The target is the YdhG-like domain-containing protein from Opitutaceae.

Target sequence: MAPPKALAKPKTVAEYIAAADKKARPKLRALRKCIRTAAPGAVESLKWGMPAHSYKRILMIYGAFKNHVSLFAGTPVIRAFKKELAKHDTAGATVRFPFDQPLPLALIRKLTKHRVKDALEKDGKWRTKP

Starting minibinder sequence: QSLSQFIRDLQVEAENGLSARTVDRLMDQIADALRARGGSSLEEFAISEVIEFLDDPETDEPAESPAGRRFLLAALRRFFGKLYRAAERVDRQ

Modelled complex:
Amino acid sequence: MAPPKALAKPKTVAEYIAAADKKARPKLRALRKCIRTAAPGAVESLKWGMPAHSYKRILMIYGAFKNHVSLFAGTPVIRAFKKELAKHDTAGATVRFPFDQPLPLALIRKLTKHRVKDALEKDGKWRTKP
Amino acid sequence: QSLSQFIRDLQVEAENGLSARTVDRLMDQIADALRARGGSSLEEFAISEVIEFLDDPETDEPAESPAGRRFLLAALRRFFGKLYRAAERVDRQ
Repeated sequence: MAPPKALAKPKTVAEYIAAADKKARPKLRALRKCIRTAAPGAVESLKWGMPAHSYKRILMIYGAFKNHVSLFAGTPVIRAFKKELAKHDTAGATVRFPFDQPLPLALIRKLTKHRVKDALEKDGKWRTKP
Repeated sequence: QSLSQFIRDLQVEAENGLSARTVDRLMDQIADALRARGGSSLEEFAISEVIEFLDDPETDEPAESPAGRRFLLAALRRFFGKLYRAAERVDRQ
């Protein structure tokens, strides 16, 4: 019988979630589903070791940290939803969701749809000289 | 090698490459090092910062003019400067 394969870094979003801490896995699965639904046809990949969903450009990155999951939504999105995010922990391009609180999935869907619109507008501008 | 010296070495490589693609590639090494040596909050900070750098339409294409090259170099210096200062704090602990 061959020896077990050496432990390797995750290469897919599914592998990343499977390797995540027990507390993080349900949050990561919910984020993945929410973002997939709000950004249909986006390609999933790992960017810098973290789940990313992309059209031409990256739409959203998320990942598990010690006591929270973070959504890297971009500063324009965080700014546009300042009121709705007022009771959430935000910093720069990032909003954090502690493991011990339910994810605000309706809000995350809105953030993702806003990011999709912003990303497509930026990609449209690439066809004219920047 | 200290974490801040590591960041400085990668900054030199990024400034020589002078492109968003080079920064994207280097971020794999940066994220790994920051997670391993600086902890997850430093890694989170770096990813937040690189997203802002990469999402600027003016960094998505290679700089073709002296003005575009100066803009990109200034942006690189701001990005790596923030990472360097954070790495220095880790080095002093």

All structures and changes in binding described here were predicted by computation, not measured.

The first candidate made three edits to the starting binder: Asp28 to Tyr, Ser48 to Ile and Glu61 to Ile. Computationally, it bound far less well than its parent and could not be placed reliably on the target. In the parent, Asp28 hydrogen-bonded to the backbone of target Trp48, Ser48 hydrogen-bonded to target Thr94 and the Ala93 backbone, and Glu61 touched target Trp126. Isoleucine cannot replace serine's hydroxyl, but no single edit could be blamed.

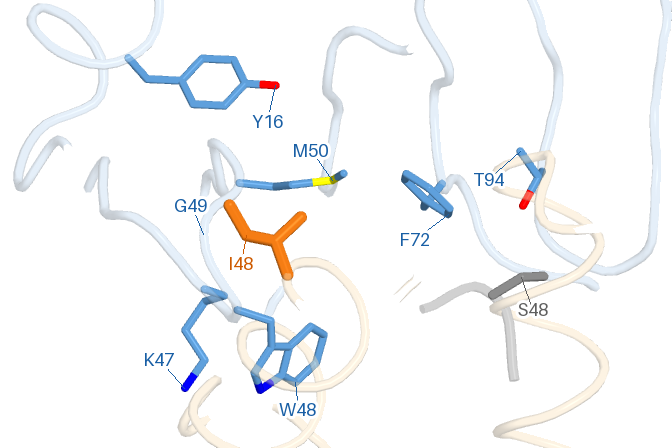
Ser48 to Ile, overlaid on the parent's pose near target Phe72 and Thr94, with the old side chain gray, the new one orange and target residues blue. The close-ups each come from a single predicted structure, whose polar contacts are dashed; the text counts only contacts that most of the models share.

Changing the binder's Asp60 to Ser left predicted binding about the same. This loop aspartate had formed a salt bridge with target Arg57 and rested against target Trp126, whereas serine made no lasting contact. Those contacts probably contributed little, as is common for exposed charge pairs. The parent was kept.

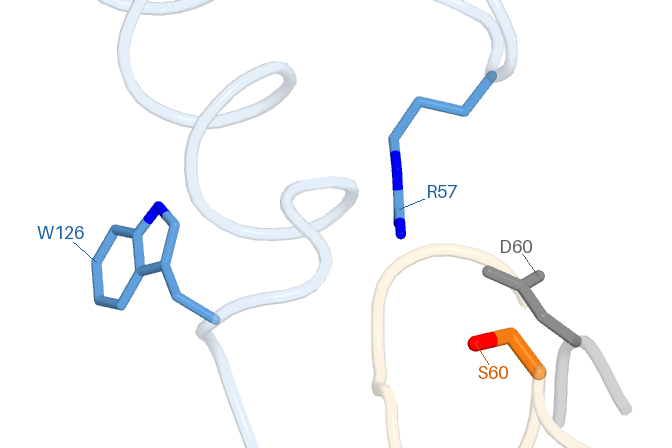
Asp60 to Ser, with target Arg57 and Trp126.

The Phe-containing candidate made by editing Ile51 to Phe, in the binder's third helix, looked like an improvement in the prediction. Isoleucine had touched target Ile61 and Phe72. The larger ring kept these and also reached target Ile58, Ala73, Gly74 and Arg115, while binder Glu43 and Ile47 picked up contacts with target Met50 and Ile61, respectively. The ring likely filled a largely hydrophobic space that isoleucine had left partly empty. This candidate became the parent.

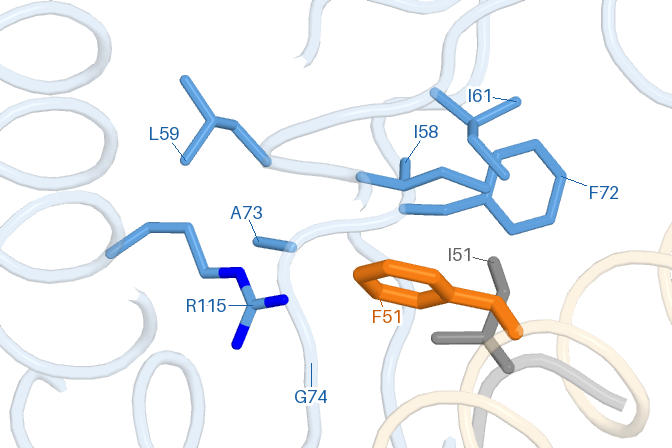
Ile51 to Phe, among target Ile58, Ile61, Phe72, Ala73, Gly74 and Arg115.

The next edit was Glu52 to Asn, and the binder's modelled hold was neither tighter nor looser. Asparagine, shorter and neutral, gave up the packing against target Gly74 and Ala93 but still hydrogen-bonded to the side chain and backbone of target Thr75. A negative charge therefore seemed unnecessary here. The parent stayed.

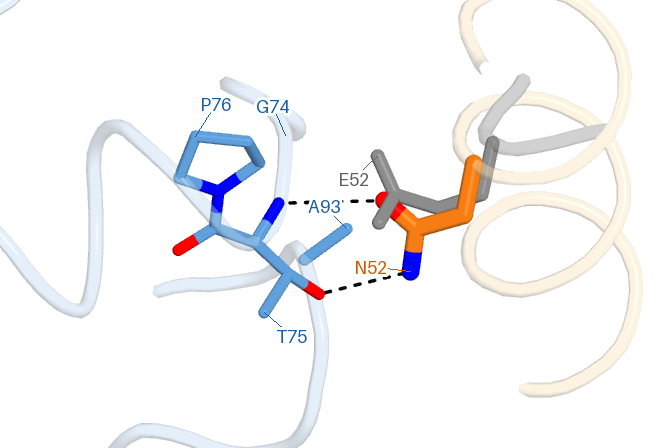
Glu52 to Asn, with target Gly74, Thr75 and Ala93.

The binder carrying Phe51 to Tyr was computed to bind comparably to the parent. The added hydroxyl brought hydrogen bonds to target Arg115 and the backbones of target Leu59 and Ala73, but the ring no longer packed against target Phe72. Burying a hydroxyl means stripping away its water, so the new bonds may only have covered their costs. Phe51 was retained.

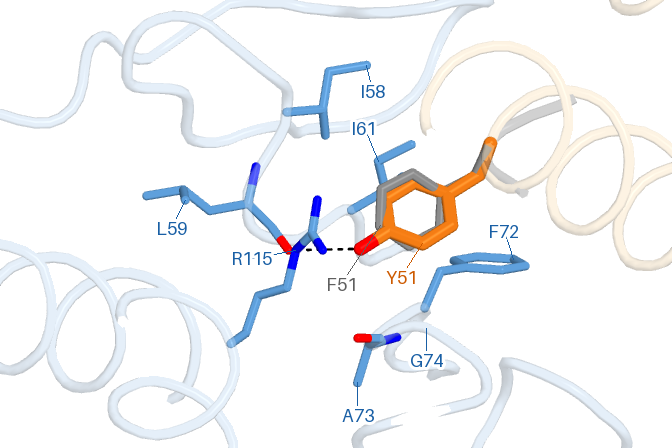
Phe51 to Tyr, with target Leu59, Phe72, Ala73 and Arg115.

In the binder's third helix, Glu43 to Trp reduced predicted binding. Tryptophan lay against target Met50 and Phe65, just as glutamate had, so the added bulk found no new partners. The contacts did not explain the decline, and the edit was dropped.

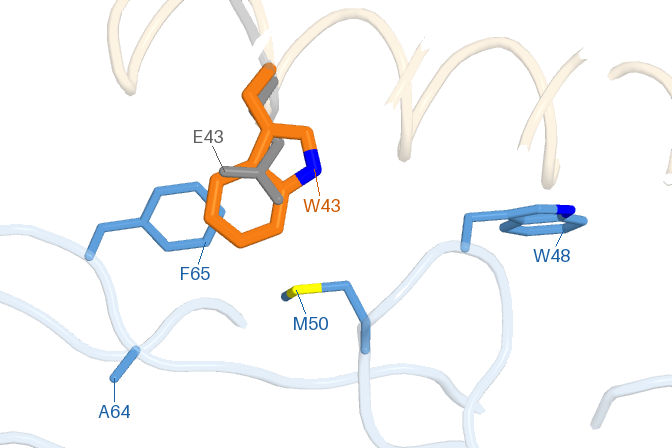
Glu43 to Trp, beside target Met50 and Phe65.

The candidate combining Asp28 to Glu, Ser40 to Thr and Glu61 to Arg looked like a step backward in the model. Glu28 packed against target Trp48 and hydrogen-bonded to its backbone, where aspartate had only grazed it. Thr40, like serine, scarcely reached target Phe65, and Arg61 gained contact with target Trp126. Binder Glu43 lost target Met50, but the cause of the decline was unclear. Added contacts did not guarantee a better prediction, and the parent stood.

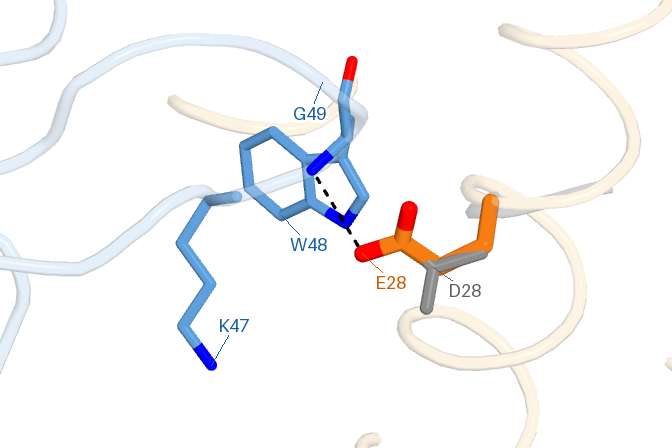
Asp28 to Glu, with target Lys47, Trp48 and Gly49.

Then came Met27 to Leu, in the binder's second helix, and the predicted hold was much looser. Both side chains packed against target Trp48, but nearby binder Asp24 lost its salt bridge to target Lys47 and its backbone hydrogen bond to Trp48. Leucine's particular shape may have shifted how the helix sat against the tryptophan. Met27 stayed.

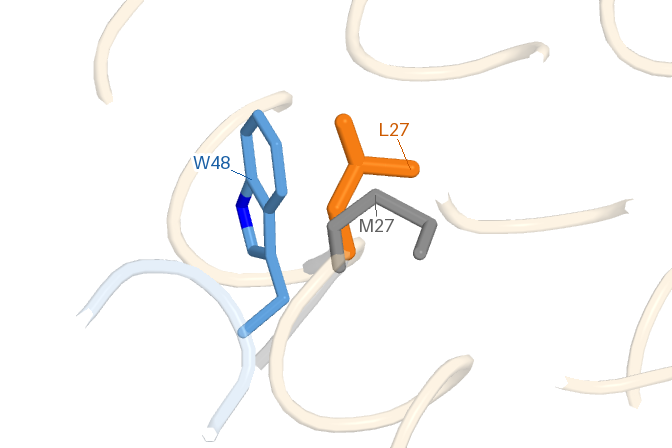
Met27 to Leu, against target Trp48.

With Glu44 to Gln, Ser48 to Trp and Glu61 to Gln, the binder was computed to bind much less favorably than the parent. Gln44 kept the hydrogen bonds to target His68 and Ser70, but the salt bridge to target Arg96 became a neutral hydrogen bond. Tryptophan at binder position 48 gave up serine's bond to target Thr94 and pressed against target Gly92 and Ala93. Position 61 made no stable contact either way. Lost charge and added bulk were both plausible causes, and none of the edits was kept.

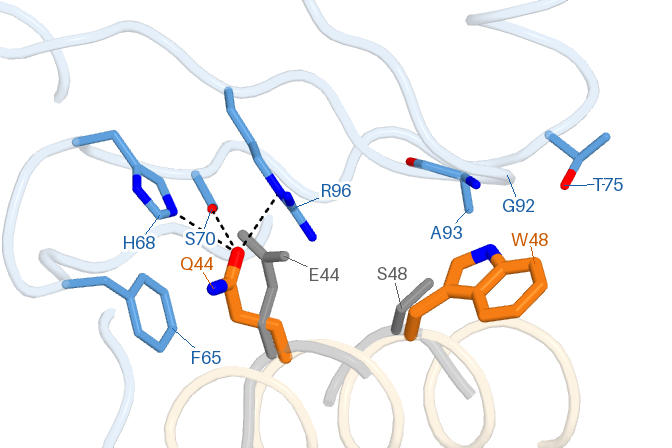
Glu44 to Gln and Ser48 to Trp, with target His68, Ser70, Gly92, Ala93 and Arg96.

Together, Glu44 to Leu, Glu52 to Lys and Asp55 to Leu sharply reduced predicted binding, leaving no trustworthy pose. In the parent, Glu44 paired with target Arg96, Glu52 bonded to target Thr75, and Asp55 formed salt bridges with target Arg57, Arg115 and Lys122. Removing these acids and adding a lysine probably spoiled the match to a positively charged surface, though their separate effects were unknown. The parent was unchanged.

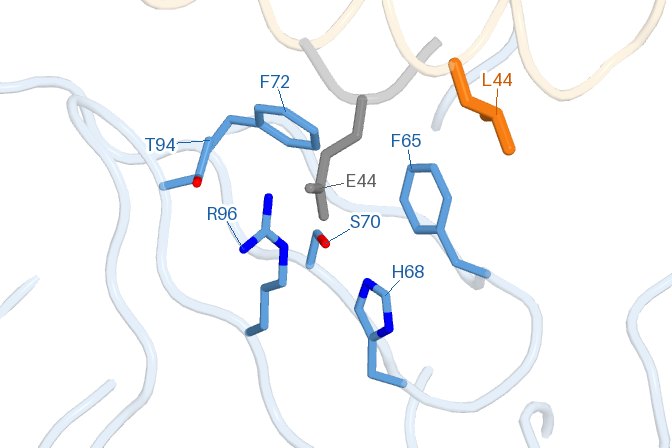
Glu44 to Leu, with target His68, Ser70, Phe72 and Arg96.

The Asp60 to Asn candidate looked like a wash in the prediction. Asparagine kept aspartate's shape without its charge, and the salt bridge to target Arg57 disappeared. As with serine at this position, the loss seemed to cost little. The edit was not carried forward.

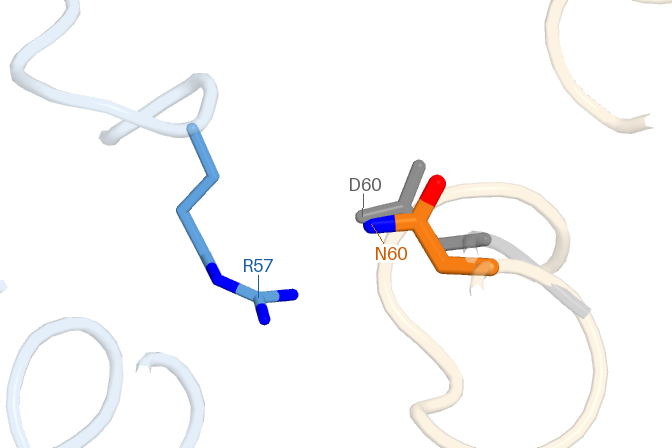
Asp60 to Asn, near target Arg57.

The next edits were Asp24 to Asn, Glu52 to His and Glu61 to Ala, and the modelled hold was looser. Asn24 still hydrogen-bonded to target Trp48 but lost the salt bridge to target Lys47. His52 only brushed target Thr75, giving up glutamate's hydrogen bonds, and Ala61 remained out of steady contact. Either polar loss could have mattered, and the parent stayed.

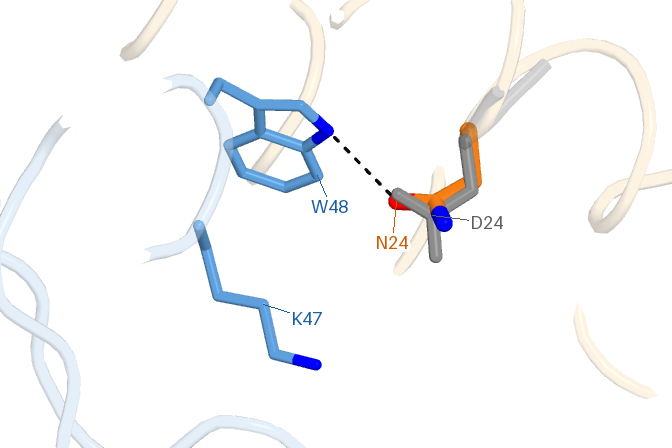
Asp24 to Asn, with target Lys47 and Trp48.

The binder carrying Gly39 to Leu, Val50 to Ala and Glu61 to His was computed to bind more favorably than the parent. Loop positions 39 and 61 had no steady target contact before or after, and Ala50 packed against target Trp48 as valine had. Binder Glu44 gained contact with target Thr94, while Glu43 lost target Met50. Alanine favors helices and might have let this one settle better, but the contacts gave no clear explanation and no edit could be credited alone. All three passed into the new parent.

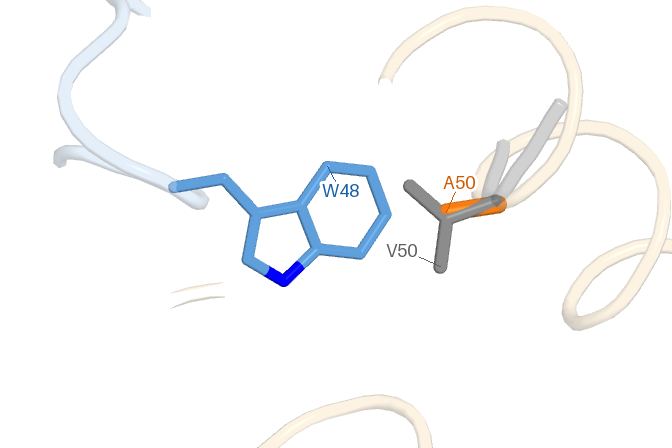
Val50 to Ala, beside target Trp48.

In this binder, Met27 to Ala, Glu44 to Gln and Ile47 to Phe greatly reduced predicted binding. Ala27 still touched target Trp48, though with a much smaller side chain. Gln44 again lost the salt bridge to target Arg96. Phe47 kept isoleucine's contacts with target Trp48, Met50 and Phe72 but missed target Ile61. Any of these could have contributed, and the candidate was set aside.

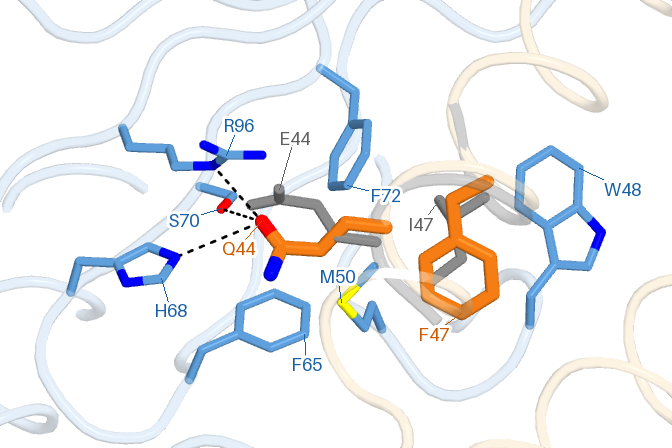
Glu44 to Gln and Ile47 to Phe, with target Trp48, Met50, Phe72 and Arg96.

The candidate with Met27 to Ile, Leu54 to Ala and Glu58 to Ala looked about even with the parent in the model. Ile27 and Ala54 both stayed against target Trp48, and position 58 had no lasting contact in either form. Binder Asp24 lost its backbone hydrogen bond but, unlike with Leu27, kept its salt bridge to target Lys47. Methionine was thus replaceable, at least alongside these other edits. The parent was kept.

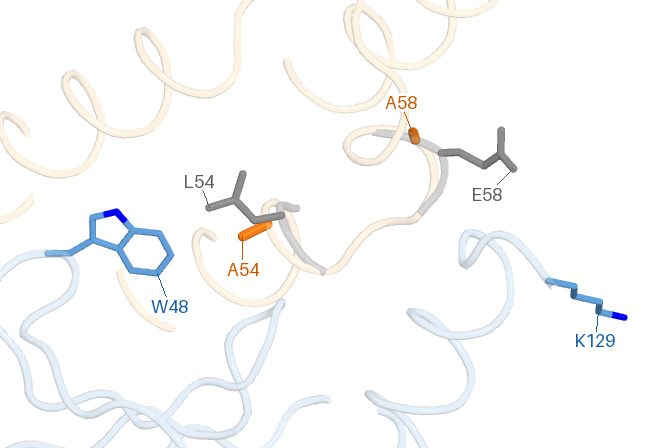
Leu54 to Ala and Glu58 to Ala, with target Trp48 and Lys129.

Met27 to Tyr, Ile47 to Phe and Phe51 to Met came next, and the predicted hold was far looser. Tyr27 still met target Trp48, but Phe47 again missed target Ile61. Met51 reached only target Ile58 and Ile61, losing Phe72, Ala73 and Gly74. This fitted the idea that a ring suited position 51, although the other edits might have done harm too. None was adopted.

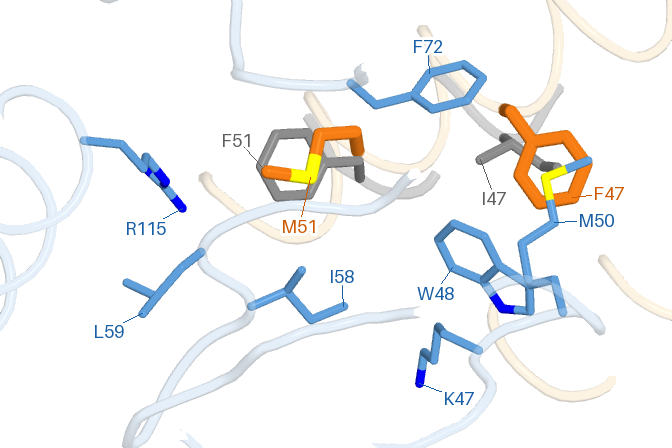
Phe51 to Met and Ile47 to Phe, with target Trp48, Met50, Ile58 and Phe72.

Computationally, the binder carrying Ser41 to Arg bound much as the parent did. Serine had made no steady contact, while arginine placed a positive charge near target Arg96. A long, flexible side chain can turn toward water, which may have softened the repulsion. Ser41 remained.

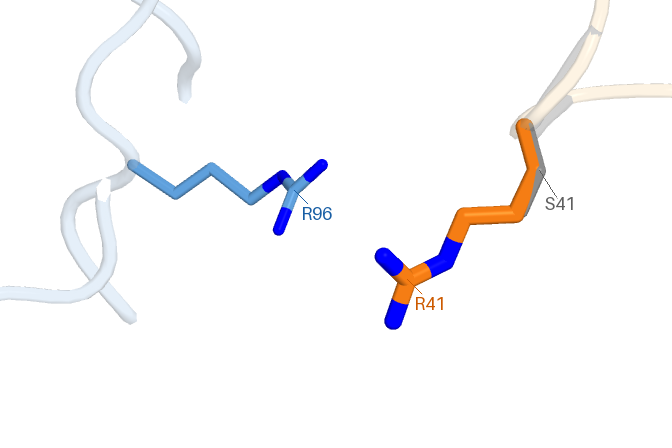
Ser41 to Arg, near target Arg96.

On its own, Glu44 to Trp reduced predicted binding. The ring spread across a broad patch that included target Met50, Ile61, Tyr62, Phe65, Leu71 and Phe72. However, the hydrogen bonds to target His68 and Ser70 and the salt bridge to Arg96 were gone, and binder Ile47 lost target Phe72. Wider packing apparently could not replace a well-matched polar network, so Glu44 was kept.

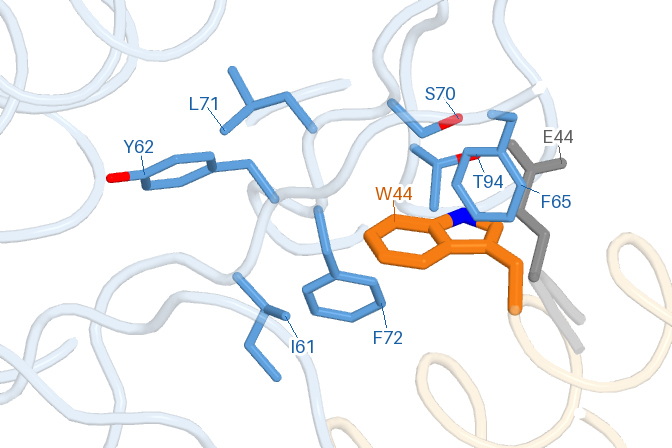
Glu44 to Trp, among target Ile61, Tyr62, Phe65, Ser70 and Phe72.

The candidate with Met27 to Gln, Asp32 to Ala and Glu44 to Pro looked like a large step backward in the prediction, with no dependable pose. The edits put a polar group where methionine had met target Trp48, removed the partner of target Lys9, and replaced the acid facing target Arg96. Proline could also have disrupted the third helix. These effects could not be separated, and the parent stood.

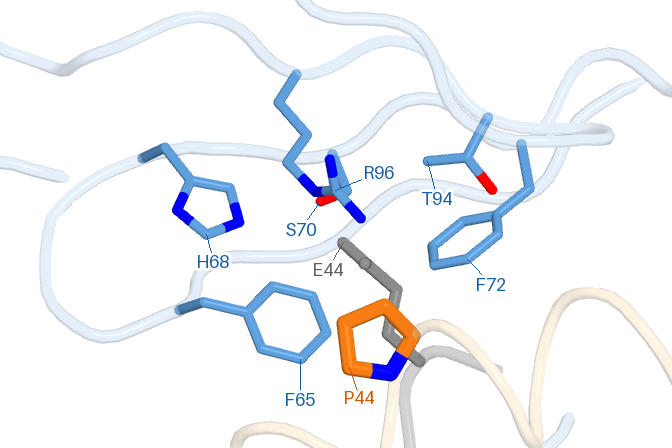
Glu44 to Pro, with target His68, Ser70, Phe72 and Arg96.

The best design overall carried Gly39 to Leu, Val50 to Ala, Ile51 to Phe and Glu61 to His. It was predicted to bind better than the starting binder, with a confidently modelled interface.

Final sequence: QSLSQFIRDLQVEAENGLSARTVDRLMDQIADALRARGLSSLEEFAISEAFEFLDDPETDHPAESPAGRRFLLAALRRFFGKLYRAAERVDRQ

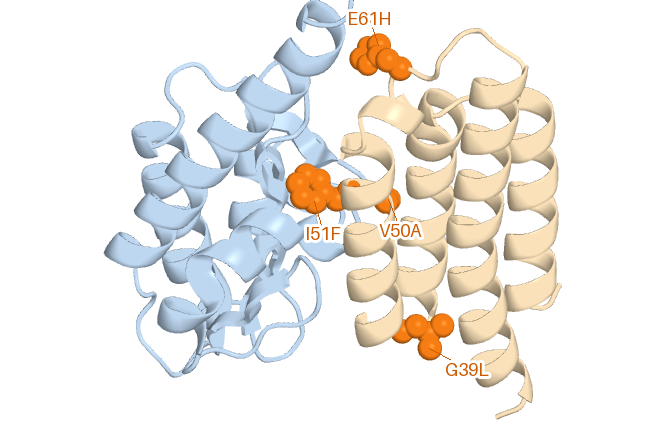
The final complex, with the target pale blue, the binder pale orange and side chains that differ from the start as orange spheres.

The predictions favored a binder that combined hydrophobic packing with well-placed acids. Binder position 51 did best with an aromatic ring, Phe or Tyr, by target Ile58, Ile61, Ala73 and Gly74. Target Trp48 was surrounded by nonpolar side chains at binder positions 27, 31, 47, 50 and 54, and alanine could serve at 50 or 54. Shape seemed to matter at 27, where Met worked, Ile was tolerated alongside other edits and Leu fared badly. Ile was the safer choice at 47 and Ser at 48, though larger residues were tried there only in combinations.

Among polar positions, the predictions most clearly favored Glu44, facing target His68, Ser70 and Arg96, since every candidate that replaced it fared worse. They also supported, less directly, keeping Asp24 by target Lys47, Asp32 by target Lys9, Asp55 by target Arg57, Arg115 and Lys122, and a residue at 52 that bonded to target Thr75, such as Glu or Asn. Binder positions 41 and 60 tolerated change. The things to avoid were tryptophan at 43 or 44, leucine at 27, and stripping the acids that faced the target's basic side chains along the helices.